# Mutational analysis of an antibody Fv designed against an Xre-like antitoxin protein

The target was an antitoxin Xre-like helix-turn-helix domain-containing protein from Bacillota, of which the sequence used may represent a single domain. The site was a largely helical surface on which a hydrophobic patch adjoined a basic loop. The binder was an antibody Fv comprising a heavy chain (HC) and a light chain (LC). However plausible, all structures and binding effects described here were computed and none was measured.

Target sequence: MYPNLLGQKAFKHLTNQDMAKIIGVSRSTYEQKIKSGRFTPKECTMFCVFFRKPFEYLFFTEKDIS

Starting design: VH: QVQLVQSGAEVKKPGSSVKVSCKASGGTLSRYISHWVRQAPGQGLEWMGGIYLYGGYIDYNQRFKGRVTITADESTSTAYMELSSLRSEDTAVYYCARTLMTYSDYYYEEYWGQGTLVTVSS VL: DIVMTQTPLSLSVTPGQPASISCRSSQSDQELITLVLYHWYLQKPGQSPQLLIYFGYPRSSGVPDRFSGSGSGTDFTLKISRVEAEDVGVYYCMQELGLIQTFGQGTKLEIK

Backbone model:
Amino acid sequence: MYPNLLGQKAFKHLTNQDMAKIIGVSRSTYEQKIKSGRFTPKECTMFCVFFRKPFEYLFFTEKDIS
Amino acid sequence: QVQLVQSGAEVKKPGSSVKVSCKASGGTLSRYISHWVRQAPGQGLEWMGGIYLYGGYIDYNQRFKGRVTITADESTSTAYMELSSLRSEDTAVYYCARTLMTYSDYYYEEYWGQGTLVTVSS
Amino acid sequence: DIVMTQTPLSLSVTPGQPASISCRSSQSDQELITLVLYHWYLQKPGQSPQLLIYFGYPRSSGVPDRFSGSGSGTDFTLKISRVEAEDVGVYYCMQELGLIQTFGQGTKLEIK
Repeated sequence: MYPNLLGQKAFKHLTNQDMAKIIGVSRSTYEQKIKSGRFTPKECTMFCVFFRKPFEYLFFTEKDIS
Repeated sequence: QVQLVQSGAEVKKPGSSVKVSCKASGGTLSRYISHWVRQAPGQGLEWMGGIYLYGGYIDYNQRFKGRVTITADESTSTAYMELSSLRSEDTAVYYCARTLMTYSDYYYEEYWGQGTLVTVSS
Repeated sequence: DIVMTQTPLSLSVTPGQPASISCRSSQSDQELITLVLYHWYLQKPGQSPQLLIYFGYPRSSGVPDRFSGSGSGTDFTLKISRVEAEDVGVYYCMQELGLIQTFGQGTKLEIK
């Protein structure tokens, strides 16, 4: 789970379908990837480009704290 | 404050290539998404391609069929666009633009160069 | 391939009157692209394009509040509540998906 990515999704009022469109996958594929955390490097870059946010911000995980 | 300065106007013959530069007066090129957009005389804006250097991502308008190459040199904060196999239809003003990657949700920064006229004539 | 269709292509407005420019994406309504993929630009005579509206509705720095963006589905609108002489130029909508940008054909706004 990427809290800052999901925060940006919520801040811009995006649906799962919108998030999927940003990275060029189906809605169901996005839903699987956000659960697993397994986006490709290209998909991560597409989110960074869309949100205008650095990678380390969008893909920060709480696992690094615990 | 960023200013984008592009290389000067060029006159080219059909079949040749042109390489246009776009240099920033400040900021780190890797923190920007850089785009190239052209405008033929009396026509609208046409996106040519873009690069996000830090992410290693480049994409092109497929209408150019591989004639466009976008590169960047972070040490000089300069992006380049090269268009090959020039035709008279490539006569246009070529613009660079950069959009800042930022942590802020309240600011959006985008800068445009002054444009570079490329004339393709025999 | 995505096509962005602007209407009207030319607009002549009496100062102080409102103006509205529409932009339609060729993408399917069932795969809705939200307002946040859309940006609006103004190119004043002899100048480079400048950003007016980004992510659908926020105004770029220094853009007056008489400019607003709205829309849903594949239809998006730029409104100018009261046109002023400084507003002349060509307006472009742009859809951004990844790095790919698709501009509309442009709308020339003139003062009558």

Numbering is sequential along each chain rather than by an antibody scheme. In the starting model, HC Tyr52 and HC Tyr57 rested on the target helix bearing Thr45, Met46 and Val49. CDR-H3 followed the target's loop from Arg52 to Pro54, while LC Glu96 and HC Asp105 formed salt bridges with target Arg52 and Lys53, respectively. Each step introduced a mutation into the best design up to that point, termed the baseline, and was judged against it.

1. With LC Gly98→Phe adopted, the target was predicted to be held more tightly. The glycine, in CDR-L3, had only grazed target Val49, whereas the phenylalanine lay against target Ile22, Met46 and Phe50. The ring probably buried hydrophobic surface that glycine had left uncovered. The HC also gained packing against target Cys48, Val49 and Phe55. This variant became the baseline.

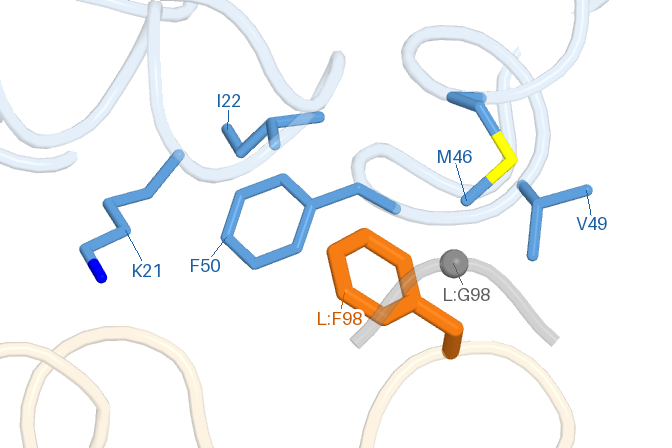
LC Gly98→Phe, with the old residue in gray, the new side chain in orange and target Lys21, Ile22, Met46, Val49 and Phe50 in blue. In every panel, a dashed line is a polar contact in that particular model; some don't hold up in repeat predictions, and the text doesn't count them.

2. Following HC Tyr57→Glu, the modelled complex showed severely impaired binding. The CDR-H2 tyrosine had rested on target Thr45 and Met46, but the mutant could not be placed reliably on the target, so its contacts were unknown. A carboxylate was presumably ill suited to this largely nonpolar surface. The baseline was retained.

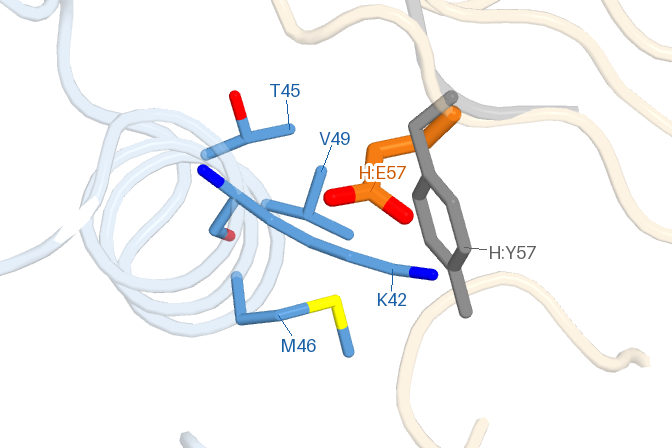
HC Tyr57→Glu, with the variant superimposed on the earlier pose, beside target Lys42, Thr45, Met46 and Val49.

3. The LC Glu31→Asp mutant was expected to bind much as the baseline did. At this CDR-L1 position, both acids lay against target Lys21 and formed a salt bridge with it, suggesting that the flexible lysine could accommodate a shorter partner. A backbone hydrogen bond also appeared between LC Phe98 and target Arg52, without evident benefit. The mutation was not kept.

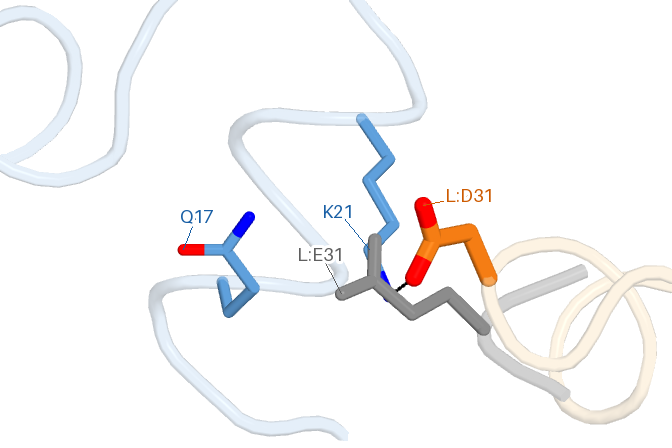
LC Glu31→Asp beside target Gln17 and Lys21.

4. In silico, the affinity of the HC Gly55→Tyr variant declined relative to the baseline. The CDR-H2 glycine had made a backbone hydrogen bond to target Thr45, which the tyrosine exchanged for packing against target Phe55. Glycine permits backbone conformations that are costly for other residues, and the loop may have needed one to form that bond. Glycine was retained.

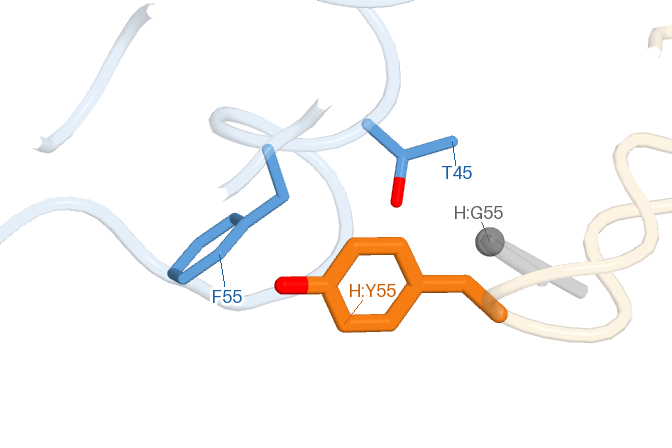
HC Gly55→Tyr with target Thr45 and Phe55.

5. LC Arg59→Asp, when placed in the baseline, shifted predicted binding favorably. Neither residue at this CDR-L2 position touched the target consistently. Elsewhere, HC Arg31 gained a salt bridge with target Glu56, while HC Tyr54 and LC Glu31 lost packing against target Phe55 and Lys21, respectively. These contacts did not clearly explain the result, although the charge reversal may have eased long-range repulsion from the basic site. The mutation was carried forward.

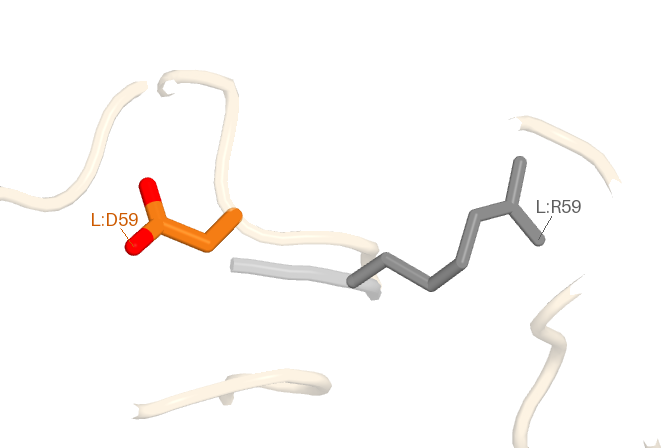
LC Arg59→Asp, with no target residue near enough to be drawn.

6. With HC Tyr108→Gln in place, the target was predicted to be held about as tightly as before. The CDR-H3 tyrosine had made only marginal contact with target Arg52 in the baseline, and the glutamine packed against it more fully. An aromatic ring therefore seemed dispensable here, but the closer contact offered no clear advantage, and the baseline stood.

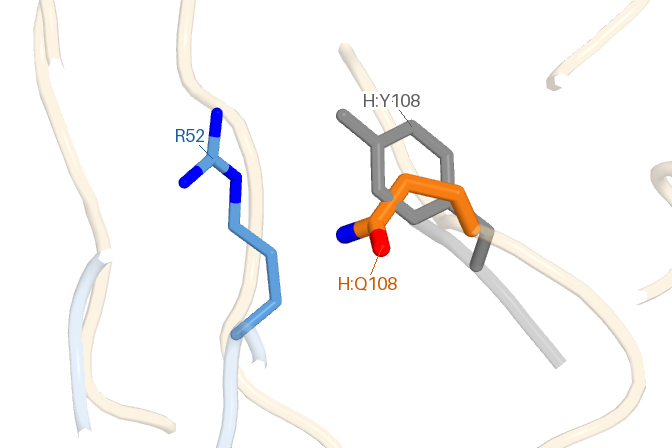
HC Tyr108→Gln next to target Arg52.

7. After HC Met101→Val, the complex showed greatly weakened binding in the model. The CDR-H3 methionine had stretched across target Cys48, Arg52, Lys53 and Pro54, whereas no dependable binding geometry emerged for the mutant. Valine is shorter and branches next to the backbone, so it may have failed to reach this surface or distorted the loop. The mutation was discarded.

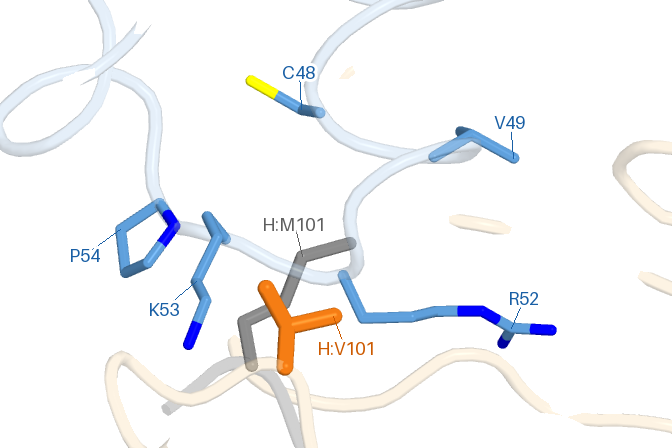
HC Met101→Val with target Cys48, Val49, Arg52, Lys53 and Pro54.

8. The HC Met101→Leu mutant was expected to bind about as avidly as the baseline. Leucine gave up methionine's contact with target Cys48 but preserved those with Arg52, Lys53 and Pro54, and LC Glu31 again lay against target Lys21. Set beside valine, this suggested that the position needed a hydrophobic side chain of adequate reach, with or without sulfur. Methionine remained in the baseline.

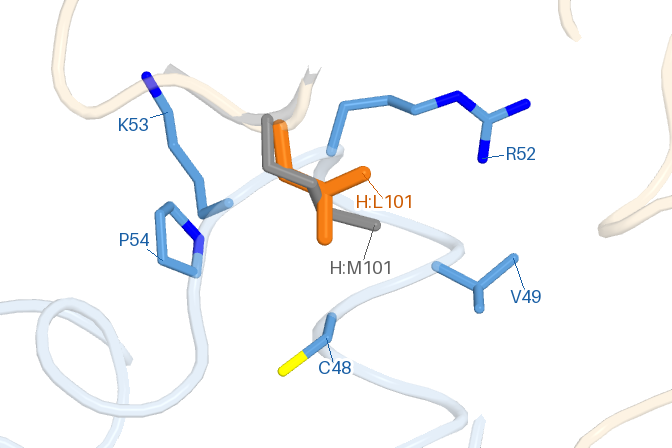
HC Met101→Leu with target Cys48, Val49, Arg52, Lys53 and Pro54.

9. The computed affinity of the HC Thr102→Trp variant fell below that of the baseline. The CDR-H3 threonine had made backbone hydrogen bonds to target Arg52 and Lys53, of which tryptophan kept only the former. The bulky indole added no packing in return and may have nudged the main chain out of alignment with the target loop. It was not adopted.

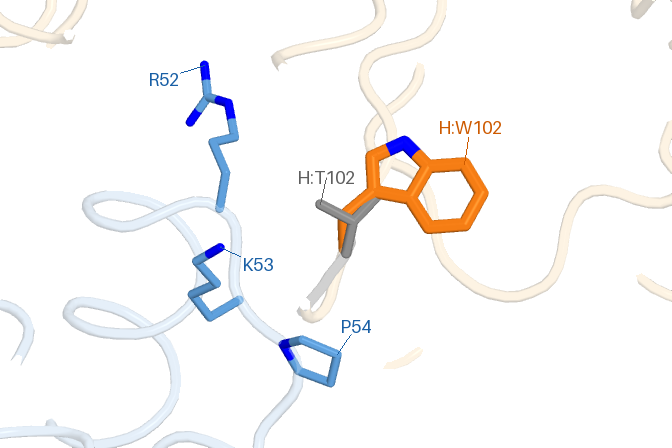
HC Thr102→Trp alongside target Arg52, Lys53 and Pro54.

10. LC Phe98→Asn, when introduced into the baseline, caused a large unfavorable shift in predicted binding. The phenylalanine had covered target Ile22, Met46, Val49 and Phe50, whereas asparagine merely brushed target Lys21, Ile22 and Met46. HC Met101 also lost contact with target Pro54. A small polar amide was apparently a poor match for the hydrophobic patch, and phenylalanine was kept.

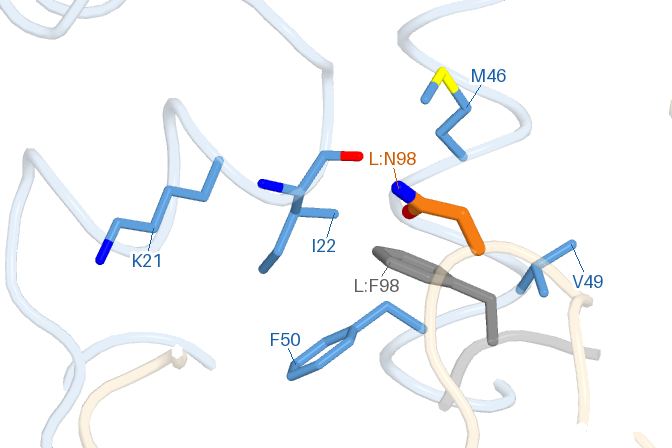
LC Phe98→Asn with target Lys21, Ile22, Met46, Val49 and Phe50.

11. With HC Tyr57→Leu, the target was predicted to be held about equally tightly. In this baseline the tyrosine lay on target Met46 and Val49; leucine settled on target Thr45 instead, and LC Glu31 regained its packing against target Lys21. Taken with the glutamate in step 2, this implied that nonpolar character mattered more here than aromaticity. The baseline was unchanged.

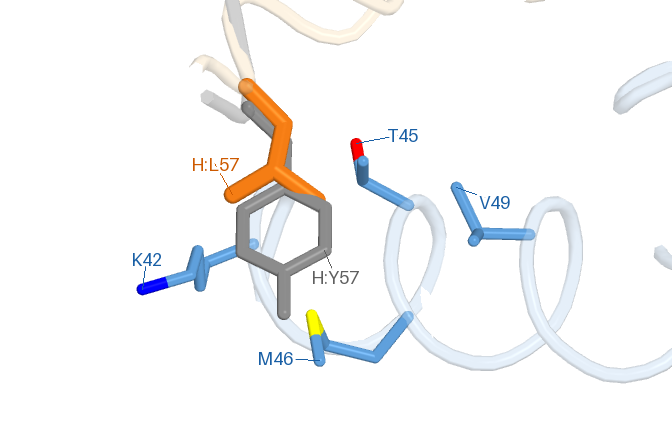
HC Tyr57→Leu beside target Lys42, Thr45, Met46 and Val49.

12. Following HC Thr99→Glu, the modelled complex showed improved binding. The threonine, at the base of CDR-H3, had scarcely reached target Arg52, whereas the longer glutamate packed against it and formed a salt bridge. Charge complementarity probably outweighed the accompanying loss of the main-chain hydrogen bond between HC Thr102 and the same arginine. This variant became the baseline.

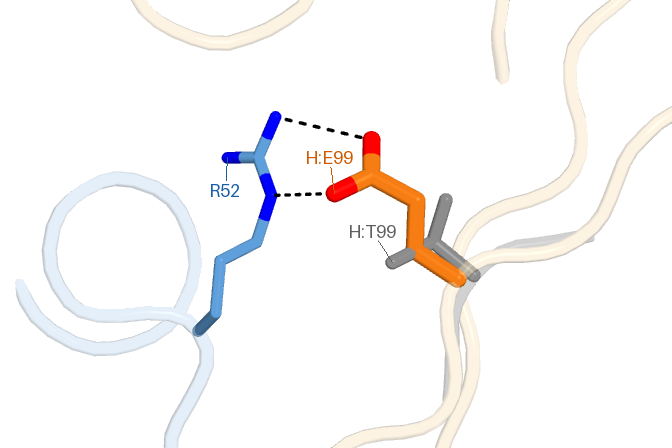
HC Thr99→Glu next to target Arg52.

13. The HC Thr102→Phe mutant was expected to bind far less avidly than the baseline. The backbone hydrogen bond to target Lys53 gave way to packing against Arg52, Lys53 and Pro54, and the Fv shifted on the target. HC Met101, HC Tyr103 and LC Leu35 found new contacts, but HC Arg31 lost its salt bridge with target Glu56, and HC Ile33 and HC Tyr52 left target Arg52 and Thr45, respectively. As with tryptophan, a large ring seemed incompatible with the backbone bond to Lys53. Threonine was retained.

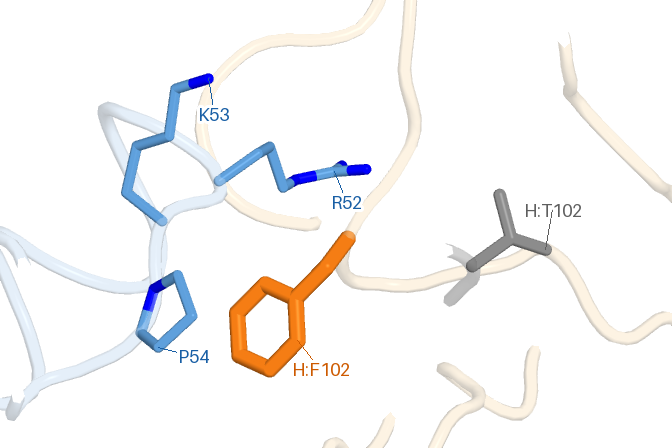
HC Thr102→Phe, with the previous binder superimposed on the new pose, alongside target Arg52, Lys53 and Pro54.

14. In silico, the affinity of the HC Tyr52→Leu variant dropped sharply relative to the baseline. The CDR-H2 tyrosine had spanned target Thr45, Cys48 and Val49, whereas leucine only skimmed Thr45 and Val49. Renewed contacts of HC Met101 with target Cys48 and of HC Thr102 with the target Arg52 backbone did not compensate. Unlike HC position 57, this position appeared to need the breadth of a ring, and tyrosine was kept.

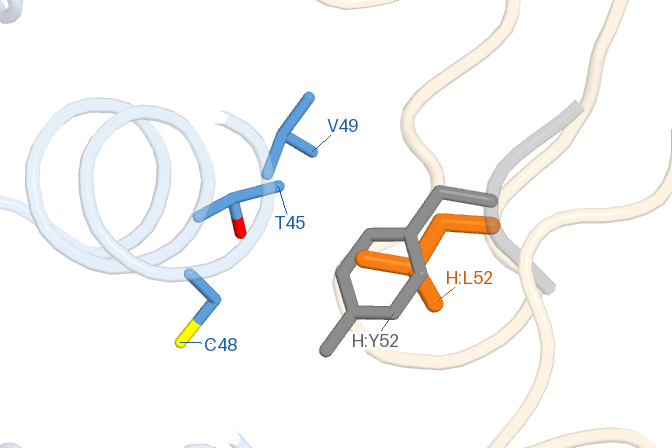
HC Tyr52→Leu with target Thr45, Cys48 and Val49.

15. HC Met101→His, when placed in the baseline, shifted predicted binding very unfavorably. Histidine stayed against target Arg52 and hydrogen-bonded to its backbone, but lacked methionine's packing against target Lys53 and Pro54. Because leucine had preserved those contacts and been tolerated, nonpolar coverage of the loop seemed more valuable than an added hydrogen bond. The mutation was discarded.

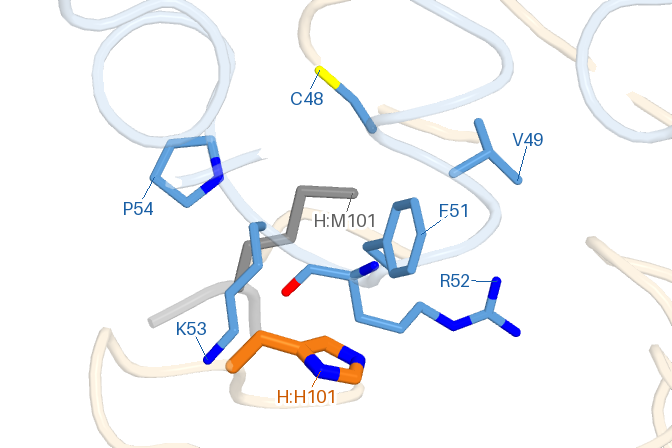
HC Met101→His with target Cys48, Val49, Phe51, Arg52, Lys53 and Pro54.

16. With LC Phe98→Ala in place, the target was predicted to be held more weakly. Alanine preserved the backbone hydrogen bond to target Arg52 but lost the packing against target Ile22, Met46, Val49 and Phe50. Meanwhile, HC Ile33 gained contact with target Val49, and HC Glu99 ceased to pack against target Arg52. Like glycine, alanine was probably too small to cover the patch. The baseline stood.

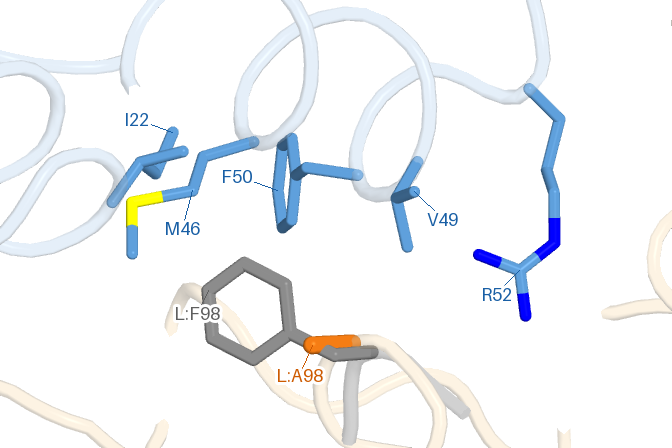
LC Phe98→Ala with target Ile22, Met46, Val49, Phe50 and Arg52.

The best design overall was that of step 12, carrying LC Gly98→Phe + LC Arg59→Asp + HC Thr99→Glu. It was predicted to bind far better than the starting design, and its interface was modelled with moderate confidence.

Final design: VH: QVQLVQSGAEVKKPGSSVKVSCKASGGTLSRYISHWVRQAPGQGLEWMGGIYLYGGYIDYNQRFKGRVTITADESTSTAYMELSSLRSEDTAVYYCARELMTYSDYYYEEYWGQGTLVTVSS VL: DIVMTQTPLSLSVTPGQPASISCRSSQSDQELITLVLYHWYLQKPGQSPQLLIYFGYPDSSGVPDRFSGSGSGTDFTLKISRVEAEDVGVYYCMQELFLIQTFGQGTKLEIK

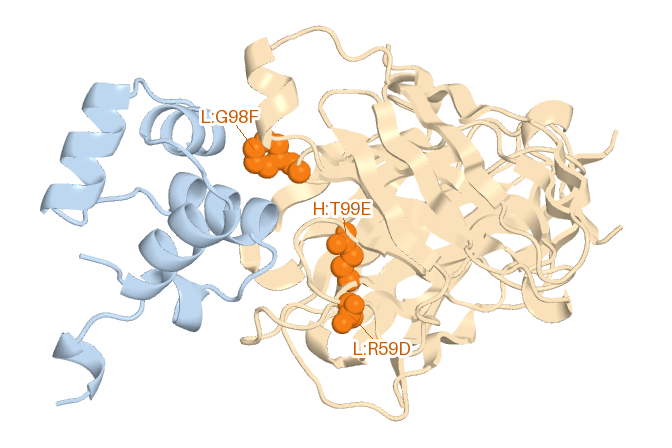
The whole final complex, with the target in pale blue, the binder in pale orange and the side chains that differ from the start as orange spheres.

Taken together, the predictions favored a binder that covered the target's hydrophobic patch and complemented its basic loop. On the patch, they favored a large hydrophobic side chain such as phenylalanine at LC 98, facing target Ile22, Met46, Val49 and Phe50, together with tyrosine at HC 52 and tyrosine or leucine at HC 57. Along the loop, they favored glutamate at HC 99 opposite target Arg52, methionine or leucine at HC 101, and the compact threonine at HC 102. The salt bridges of LC Glu96 and HC Asp105 were also present in the final model, although their importance was not tested. At the periphery, either acid served at LC 31, and aspartate was preferred to arginine at LC 59. The predictions argued against small or polar residues at LC 98, glutamate at HC 57, leucine at HC 52, and valine or histidine at HC 101. They also disfavored aromatic bulk at HC 55 and HC 102, where glycine and threonine supported backbone hydrogen bonds to the target.